Designing a minibinder against an acyl carrier protein

A serine at the start of a helix marks the binding site on this target, an acyl carrier protein from the FCB group of bacteria. In this family, that conserved serine carries the phosphopantetheine arm that holds acyl chains. All structures and outcomes here are computed predictions, and none comes from an experiment.

Target sequence: MTEPSQDRVRTGIRDAFRRIAPEVDLESIDPSANLREEADLDSVDALNLIVLLDENLGVEIPESDYDQITTLADMRRYLTARIPGG

Starting binder, 68 residues: DDEDDDERRRRLRRKIRELAERLGSDDLARRLARVLDVWFGSDDEDDEEEAEEVLEILREEREEARRQ

Predicted complex (target, then binder):
């Protein structure tokens, strides 16, 4: 049963963006495009996003994996595969 | 404009401090360096300038934390 995990991931990402960049409309972002460029994030915002995802979803993202979450689609896939339980 | 740059730098410093309180200074420094390398390691001159500014602020905040 992983359908609730997908909903939790989307909600967790949305909530994090509301904290770091409330002006960003996630529905307007191309999910395959570079997220930093599309959302105009500075480097501190990008790290804060990663930290908030751990807080919101319980998924600690190791530094070695930071290159696997640079688009919204990759981020959703990464987090859905790693969210605890289901 | 010098005032816009000062506001941006103050915003960056504020955000860096918030993360340091949540993560600890050493953890913040390690993670932020990786973000700069992976997400901001392009040939774009604006990205390189932002990275230099962020690293300078981070160094200043770490030095200040040690003195306190």
């Amino acid at each position: 049963m992983t359908e609730p995990s997908q909903d939790r991931v989307r909600t967790g990402i949305r909530d994090a963006f509301r904290r770091i960049a409330p002006e960003v409309d996630l529905e307007s972002i191309d999910p395959s495009a570079n997220l930093r460029e599309e959302a105009d994030l500075d480097s501190v915002d990008a790290l804060n996003l990663i930290v908030l995802l751990d807080e919101n979803l319980g998924v600690e993202i190791p530094e070695s994996d930071y290159d696997q979450i640079t688009t919204l689609a990759d981020m959703r896939r990464y987090l859905t595969a790693r969210i605890p339980g289901g | 404009d010098d005032e816009d740059d000062d506001e941006r730098r103050r915003r960056l410093r504020r955000k860096i401090r918030e993360l340091a309180e949540r993560l600890g200074s050493d953890d913040l420094a390690r993670r932020l360096a990786r973000v700069l390398d992976v997400w901001f390691g392009s040939d774009d001159e604006d990205d390189e300038e932002e990275a230099e500014e962020v690293l300078e602020i981070l160094r200043e905040e770490r030095e200040e934390a040690r003195r306190q």

The binder has three helices. The first runs along target Val44, Leu47 and Val51, the second covers target Ser43, Glu63 and Tyr66, and the third reaches target Arg36 and Ser43. Each variant is made from, and compared with, the best design so far, called the baseline.

What does Asp44Glu do in a binder loop?

Prediction: The variant scores about level with the baseline and is not kept. Neither acid makes a lasting contact with the target.

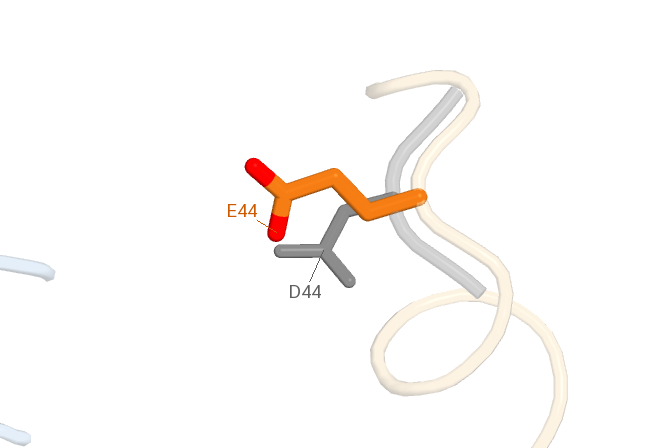
Asp44Glu is shown with the old side chain gray and the new one orange; target residues, blue in other close-ups, are too distant to draw. These views use one predicted model apiece and draw its polar contacts as dashes; the text follows the consensus of the predictions, so the two can differ.

How does Val54Tyr in helix 3 fare?

Prediction: It is a poorer predicted binder and is dropped. Valine only grazes target Ser43 and Val44, while tyrosine packs against both and hydrogen bonds to the serine's backbone. However, binder Glu50 loses its own bond to that backbone, and binder Arg22 its bond to target Asn48, suggesting that the ring disturbs the fit.

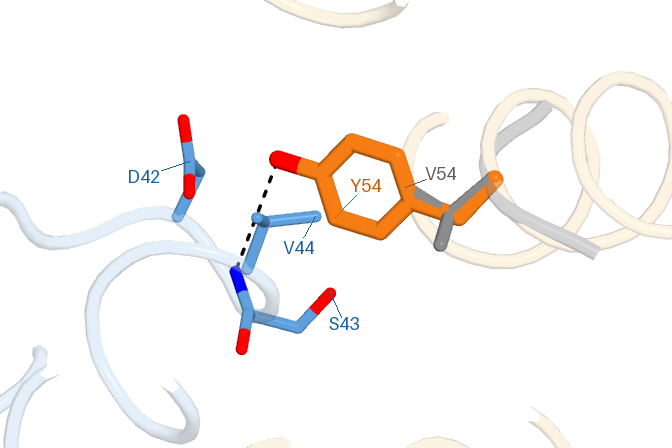
Val54Tyr is shown with target Asp42, Ser43 and Val44.

What follows from Leu19Lys + Arg31Asn + Glu50Asp?

Prediction: The variant scores far below the baseline, which stands. Beforehand, binder Leu19 and Arg31 both lie against target Leu47, and binder Glu50 bonds to the backbone of target Ser43. The variant cannot be placed reliably, so its contacts are unknown. Lost nonpolar cover for the target leucine is one possible cause.

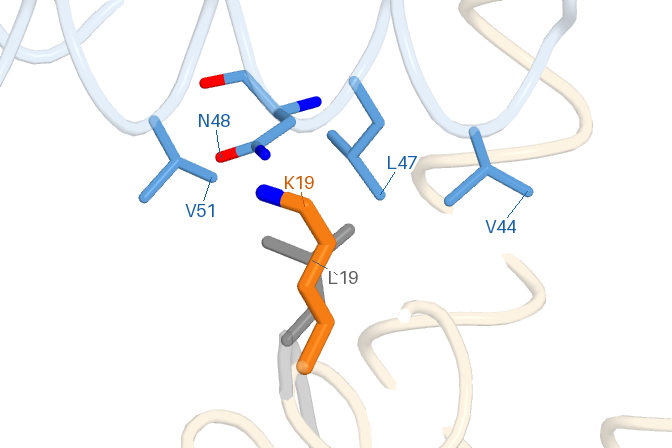
Leu19Lys, with the variant overlaid on the earlier pose, appears beside target Val44, Leu47, Asn48 and Val51.

How does helix 2 respond to Leu28Val + Arg34Glu + Val35Phe?

Prediction: The predicted effect is negative, and the set is dropped. Binder position 28 still only brushes target Leu47. Glu34 loses the arginine's hydrogen bond to the backbone of target Glu63, and Phe35 trades target Ser43 for Ala46 and Ile50. Binder helix 1 also loses contacts, so the added bulk or acidity may shift the pose.

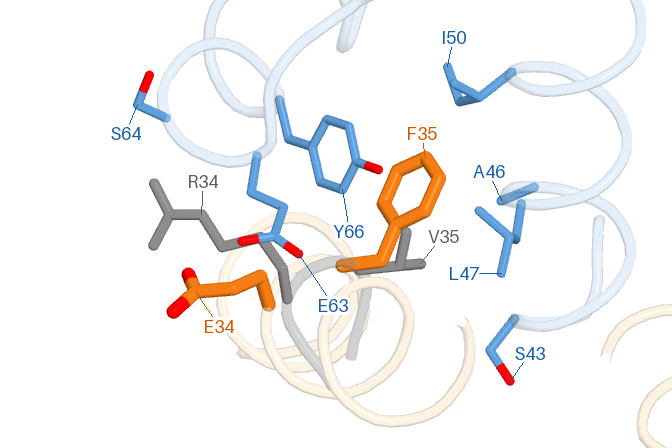
Val35Phe and Arg34Glu are shown with target Ser43, Ala46, Leu47, Ile50, Glu63 and Tyr66.

What happens with Leu32Gln in helix 2?

Prediction: The predicted effect is neutral, leaving the baseline in place. Leucine rests on target Ser43 and Leu47, whereas glutamine bonds to the serine's backbone and touches target Val44 and Leu47. That gain may be offset by a lost backbone hydrogen bond from binder Trp39 to target Arg36.

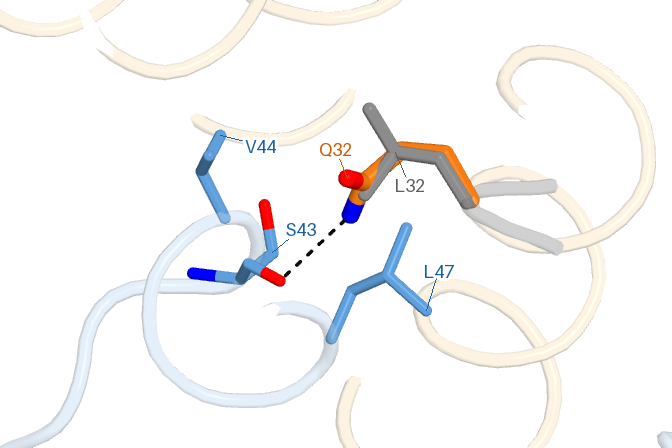
Leu32Gln is shown with target Ser43, Val44 and Leu47.

Where does Arg30Asp + Arg34Asp + Val35Thr land?

Prediction: This is a much poorer predicted binder and is discarded. Binder position 30 loses its salt bridge to target Glu63, and Asp34 puts a negative charge beside that same glutamate. Thr35 keeps target Leu47 and gains Ala46, but leaves Ser43 and Tyr66. Charge repulsion probably contributes, though no substitution is isolated.

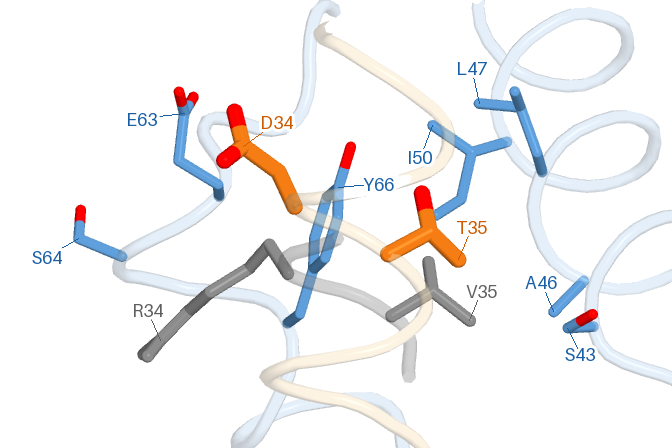
Val35Thr and Arg34Asp appear with target Ser43, Ala46, Leu47, Glu63 and Tyr66.

What does Val38Thr do in helix 2?

Prediction: It scores above the baseline and replaces it. Valine touches target Asp67, while threonine touches target Tyr66 as well. Binder Leu32 also gains packing against target Val44, and binder Glu50 against target Ser43. A similarly sized side chain with a hydroxyl plausibly suits this polar patch.

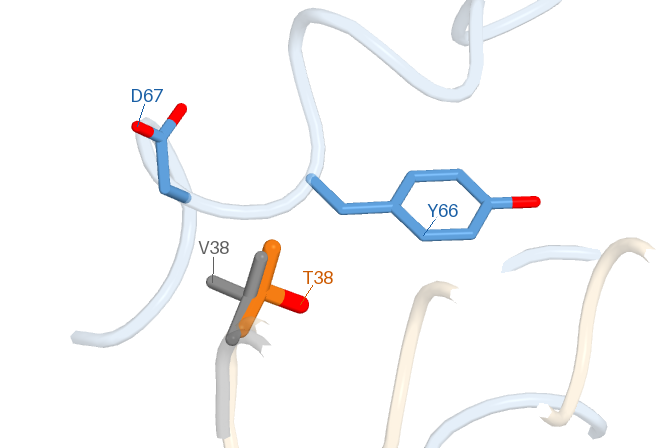
Val38Thr is shown with target Tyr66 and Asp67.

How does Arg22Lys + Glu50Val + Leu58Val compare?

Prediction: The variant scores below the baseline and is set aside. Binder Lys22 keeps the salt bridge to target Glu55 but not the hydrogen bond to target Asn48. Binder Val50 touches target Val44 but cannot make the glutamate's hydrogen bonds to target Ser43, a likely cost. Binder position 58 has no stable target contact in either form.

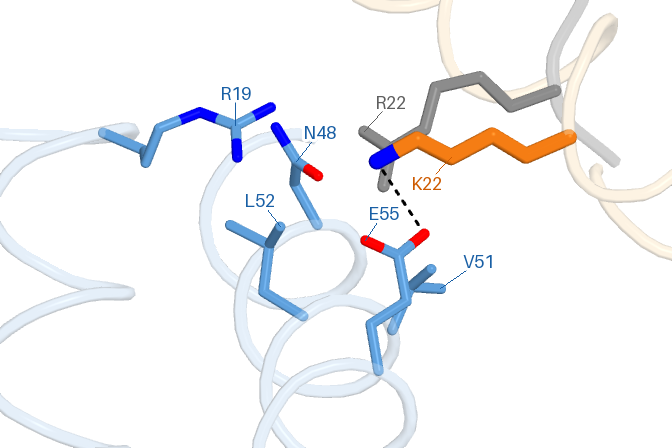
Arg22Lys appears with target Arg19, Asn48, Val51, Leu52 and Glu55.

What comes of Leu32Met + Arg34Ser + Asp46Glu?

Prediction: It is an equally good predicted binder, roughly, so the baseline stays. Methionine matches the leucine's contacts with target Ser43, Val44 and Leu47. Binder Ser34 hydrogen bonds to target Glu63, replacing the arginine's bond to that residue's backbone, and binder position 46 stays off the interface.

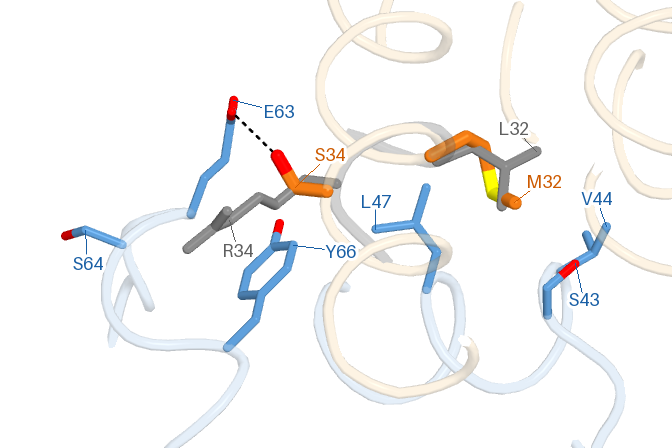
Leu32Met and Arg34Ser are shown with target Ser43, Val44, Leu47, Glu63 and Tyr66.

How does Phe40Val in helix 2 fare?

Prediction: The predicted effect is negative, so phenylalanine stays. Its ring spans target Arg36, Asp42 and Ser43, while valine reaches only the arginine. New contacts elsewhere, including binder Trp39 against target Met75, apparently do not make up for the smaller side chain.

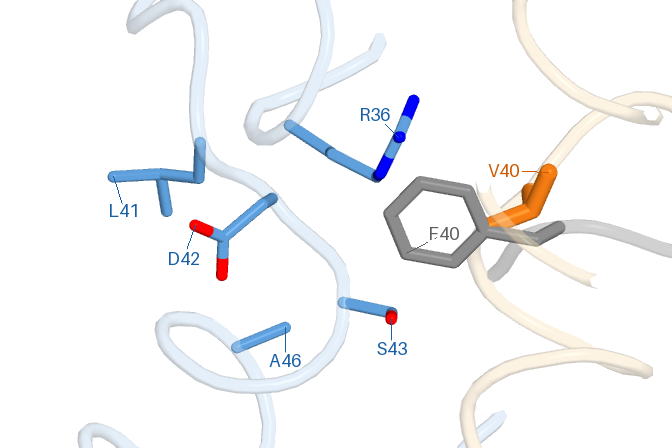
Phe40Val is shown with target Arg36, Leu41, Asp42, Ser43 and Ala46.

What happens with Ile16Met in helix 1?

Prediction: The variant scores about the same as the baseline and is not adopted. Both side chains rest on target Val44, which seems to accept either nonpolar shape.

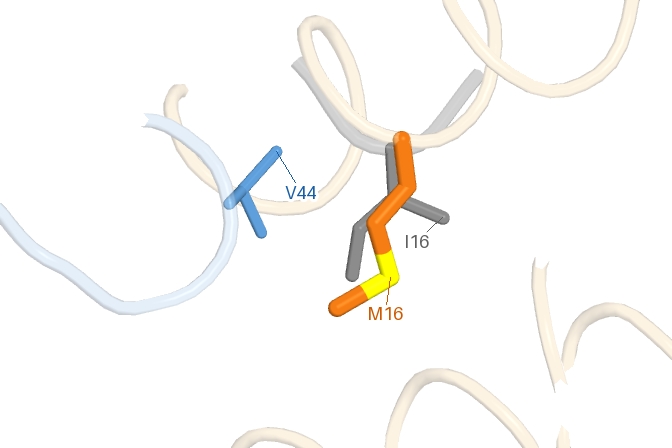
Ile16Met appears beside target Val44.

What follows from Asp1Ser + Ile16Ala + Leu32Gln?

Prediction: The predicted effect is strongly negative, and nothing is kept. Binder position 1 lies off the interface. Ala16 scarcely reaches target Val44, and Gln32 bonds to target Ser43 but gives up packing against Val44 and Leu47. Since Leu32Gln alone is neutral on the earlier baseline, the likely trouble is the small alanine, or both substitutions uncovering the target valine together.

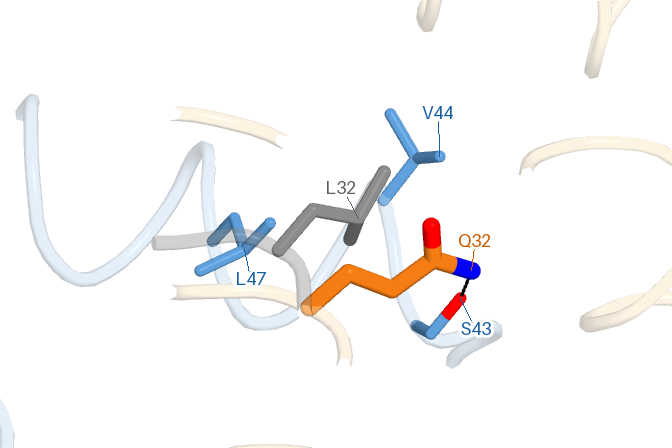
Leu32Gln appears with target Ser43, Val44 and Leu47.

Where does Leu19His + Asp47Glu + Val54Ile land?

Prediction: It scores far below the baseline and is dropped. Histidine keeps target Asn48 but loses Leu47. Binder Glu47, though still acidic, lacks the aspartate's salt bridge to target Arg36, while binder position 54 still only skims target Ser43. Either lost interaction could matter, and their shares cannot be separated.

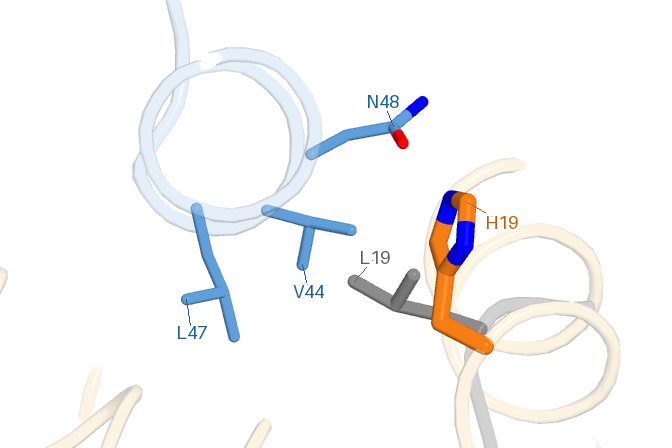
Leu19His is shown with target Val44, Leu47 and Asn48.

How does Asp4Ala + Arg34Ser + Asp46Glu compare?

Prediction: This is a better predicted binder, and all three substitutions enter the baseline. Binder Ser34 again hydrogen bonds to target Glu63 and keeps packing against it and target Tyr66. Binder Asp27 no longer sits close to that glutamate, which may ease repulsion. Binder positions 4 and 46 make no lasting target contact, and the last two substitutions are neutral alongside Leu32Met, so the contacts do not fully explain the gain.

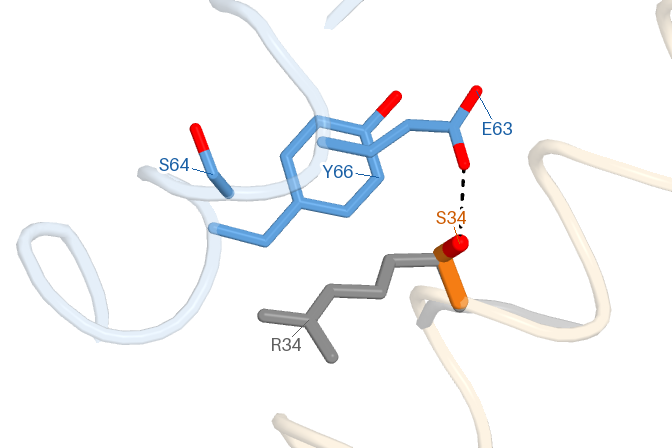
Arg34Ser is shown with target Glu63, Ser64 and Tyr66.

What comes of Asp1Ser + Ile16Leu + Arg22Lys?

Prediction: The predicted effect is positive, making this the new baseline. Binder Ser1 stays off the interface, and Leu16 preserves packing against target Val44. Binder Lys22 holds the salt bridge to target Glu55, but loses the bond to target Asn48 and lies near the like-charged target Arg19. These contacts offer no clear reason for the improvement.

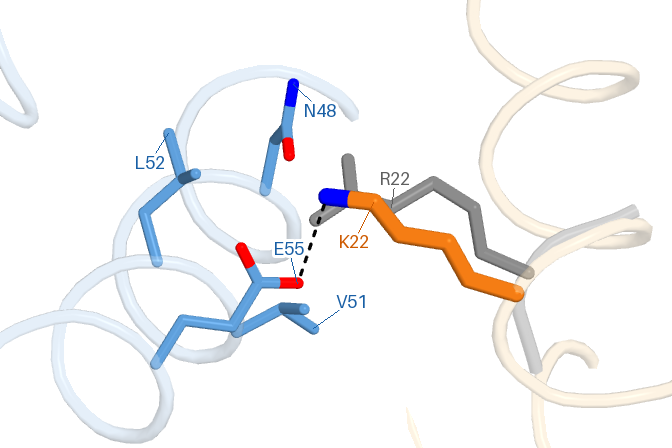
Arg22Lys is shown with target Asn48, Val51, Leu52 and Glu55.

What does Asp27Glu + Asp47Ile + Leu58Val do?

Prediction: The variant scores below the baseline, which is retained. Binder Glu27 avoids the like charge of target Glu63, and binder position 58 remains out of contact. Isoleucine, however, cannot form the aspartate's salt bridge to target Arg36, and binder Lys15 loses its bridge to target Asp42. These broken charge pairs may outweigh any relief.

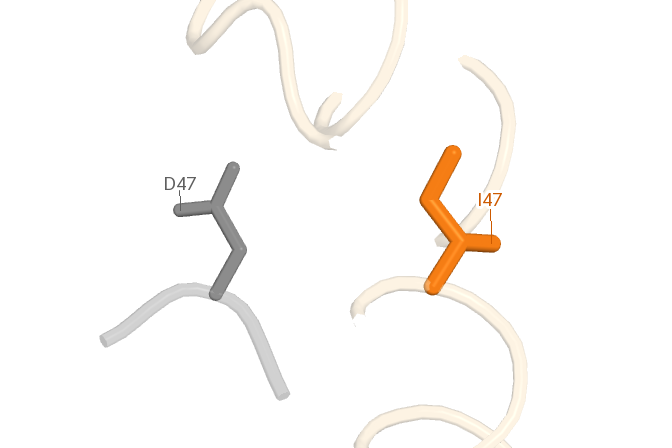
Asp47Ile is shown with the old binder overlaid on the new pose and no target residue near enough to draw.

How does Leu19Val + Leu23Met + Arg30Val fare?

Prediction: It is a poorer predicted binder and is not kept. Binder Val19 still meets target Leu47 and Asn48, but Met23 only grazes target Val51, where leucine packs. Binder Val30 gives up the salt bridge to target Glu63, and binder Ser34 loses its hydrogen bond there too. A looser hold on that glutamate is a plausible cause.

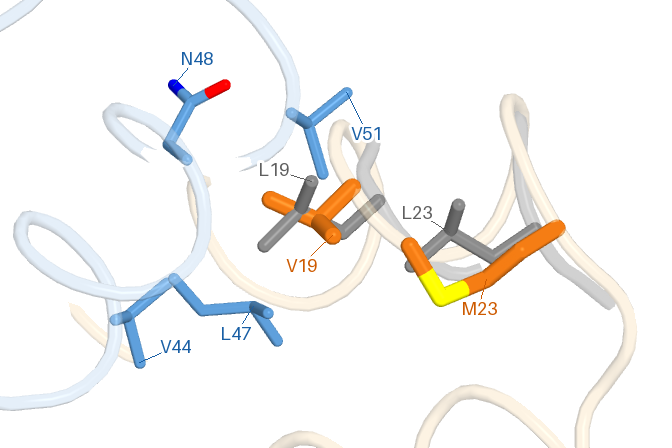
Leu19Val and Leu23Met appear with target Val44, Leu47, Asn48 and Val51.

The best design overall carries Asp1Ser + Asp4Ala + Ile16Leu + Arg22Lys + Arg34Ser + Val38Thr + Asp46Glu. It scores far above the starting binder, and its interface is predicted with confidence.

Final sequence: SDEADDERRRRLRRKLRELAEKLGSDDLARRLASVLDTWFGSDDEEDEEEAEEVLEILREEREEARRQ

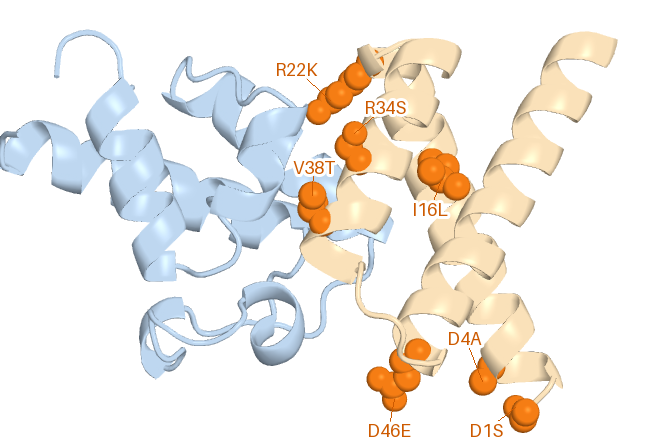
The whole final complex shows the target in pale blue and the binder in pale orange, with side chains that differ from the start as orange spheres.

The predictions favor nonpolar cover for target Val44, Leu47 and Val51, supplied by binder leucines at 12, 16, 19, 23 and 32 and valine at 35. Methionine is tolerated at 16 and 32. Around target Ser43, they favor the binder's aromatic Phe40 and hydrogen-bonding Glu50. Binder Trp39 packs broadly, against target Arg36, Ala46, Ile69, Thr70 and Met75, though no variant tests it.

At the polar edges, the favored binder pairs Lys15 with target Asp42 and Asp45, a positive residue at 22 with target Glu55, Arg30 and Ser34 with target Glu63, Thr38 with target Tyr66 and Asp67, and Asp47 with target Arg36. Single substitutions argue against valine at binder position 40 and tyrosine at 54. Combined ones argue, less certainly, against acids at 30 and 34, alanine at 16, polar residues at 19, and replacing binder Val35, Asp47 or Glu50.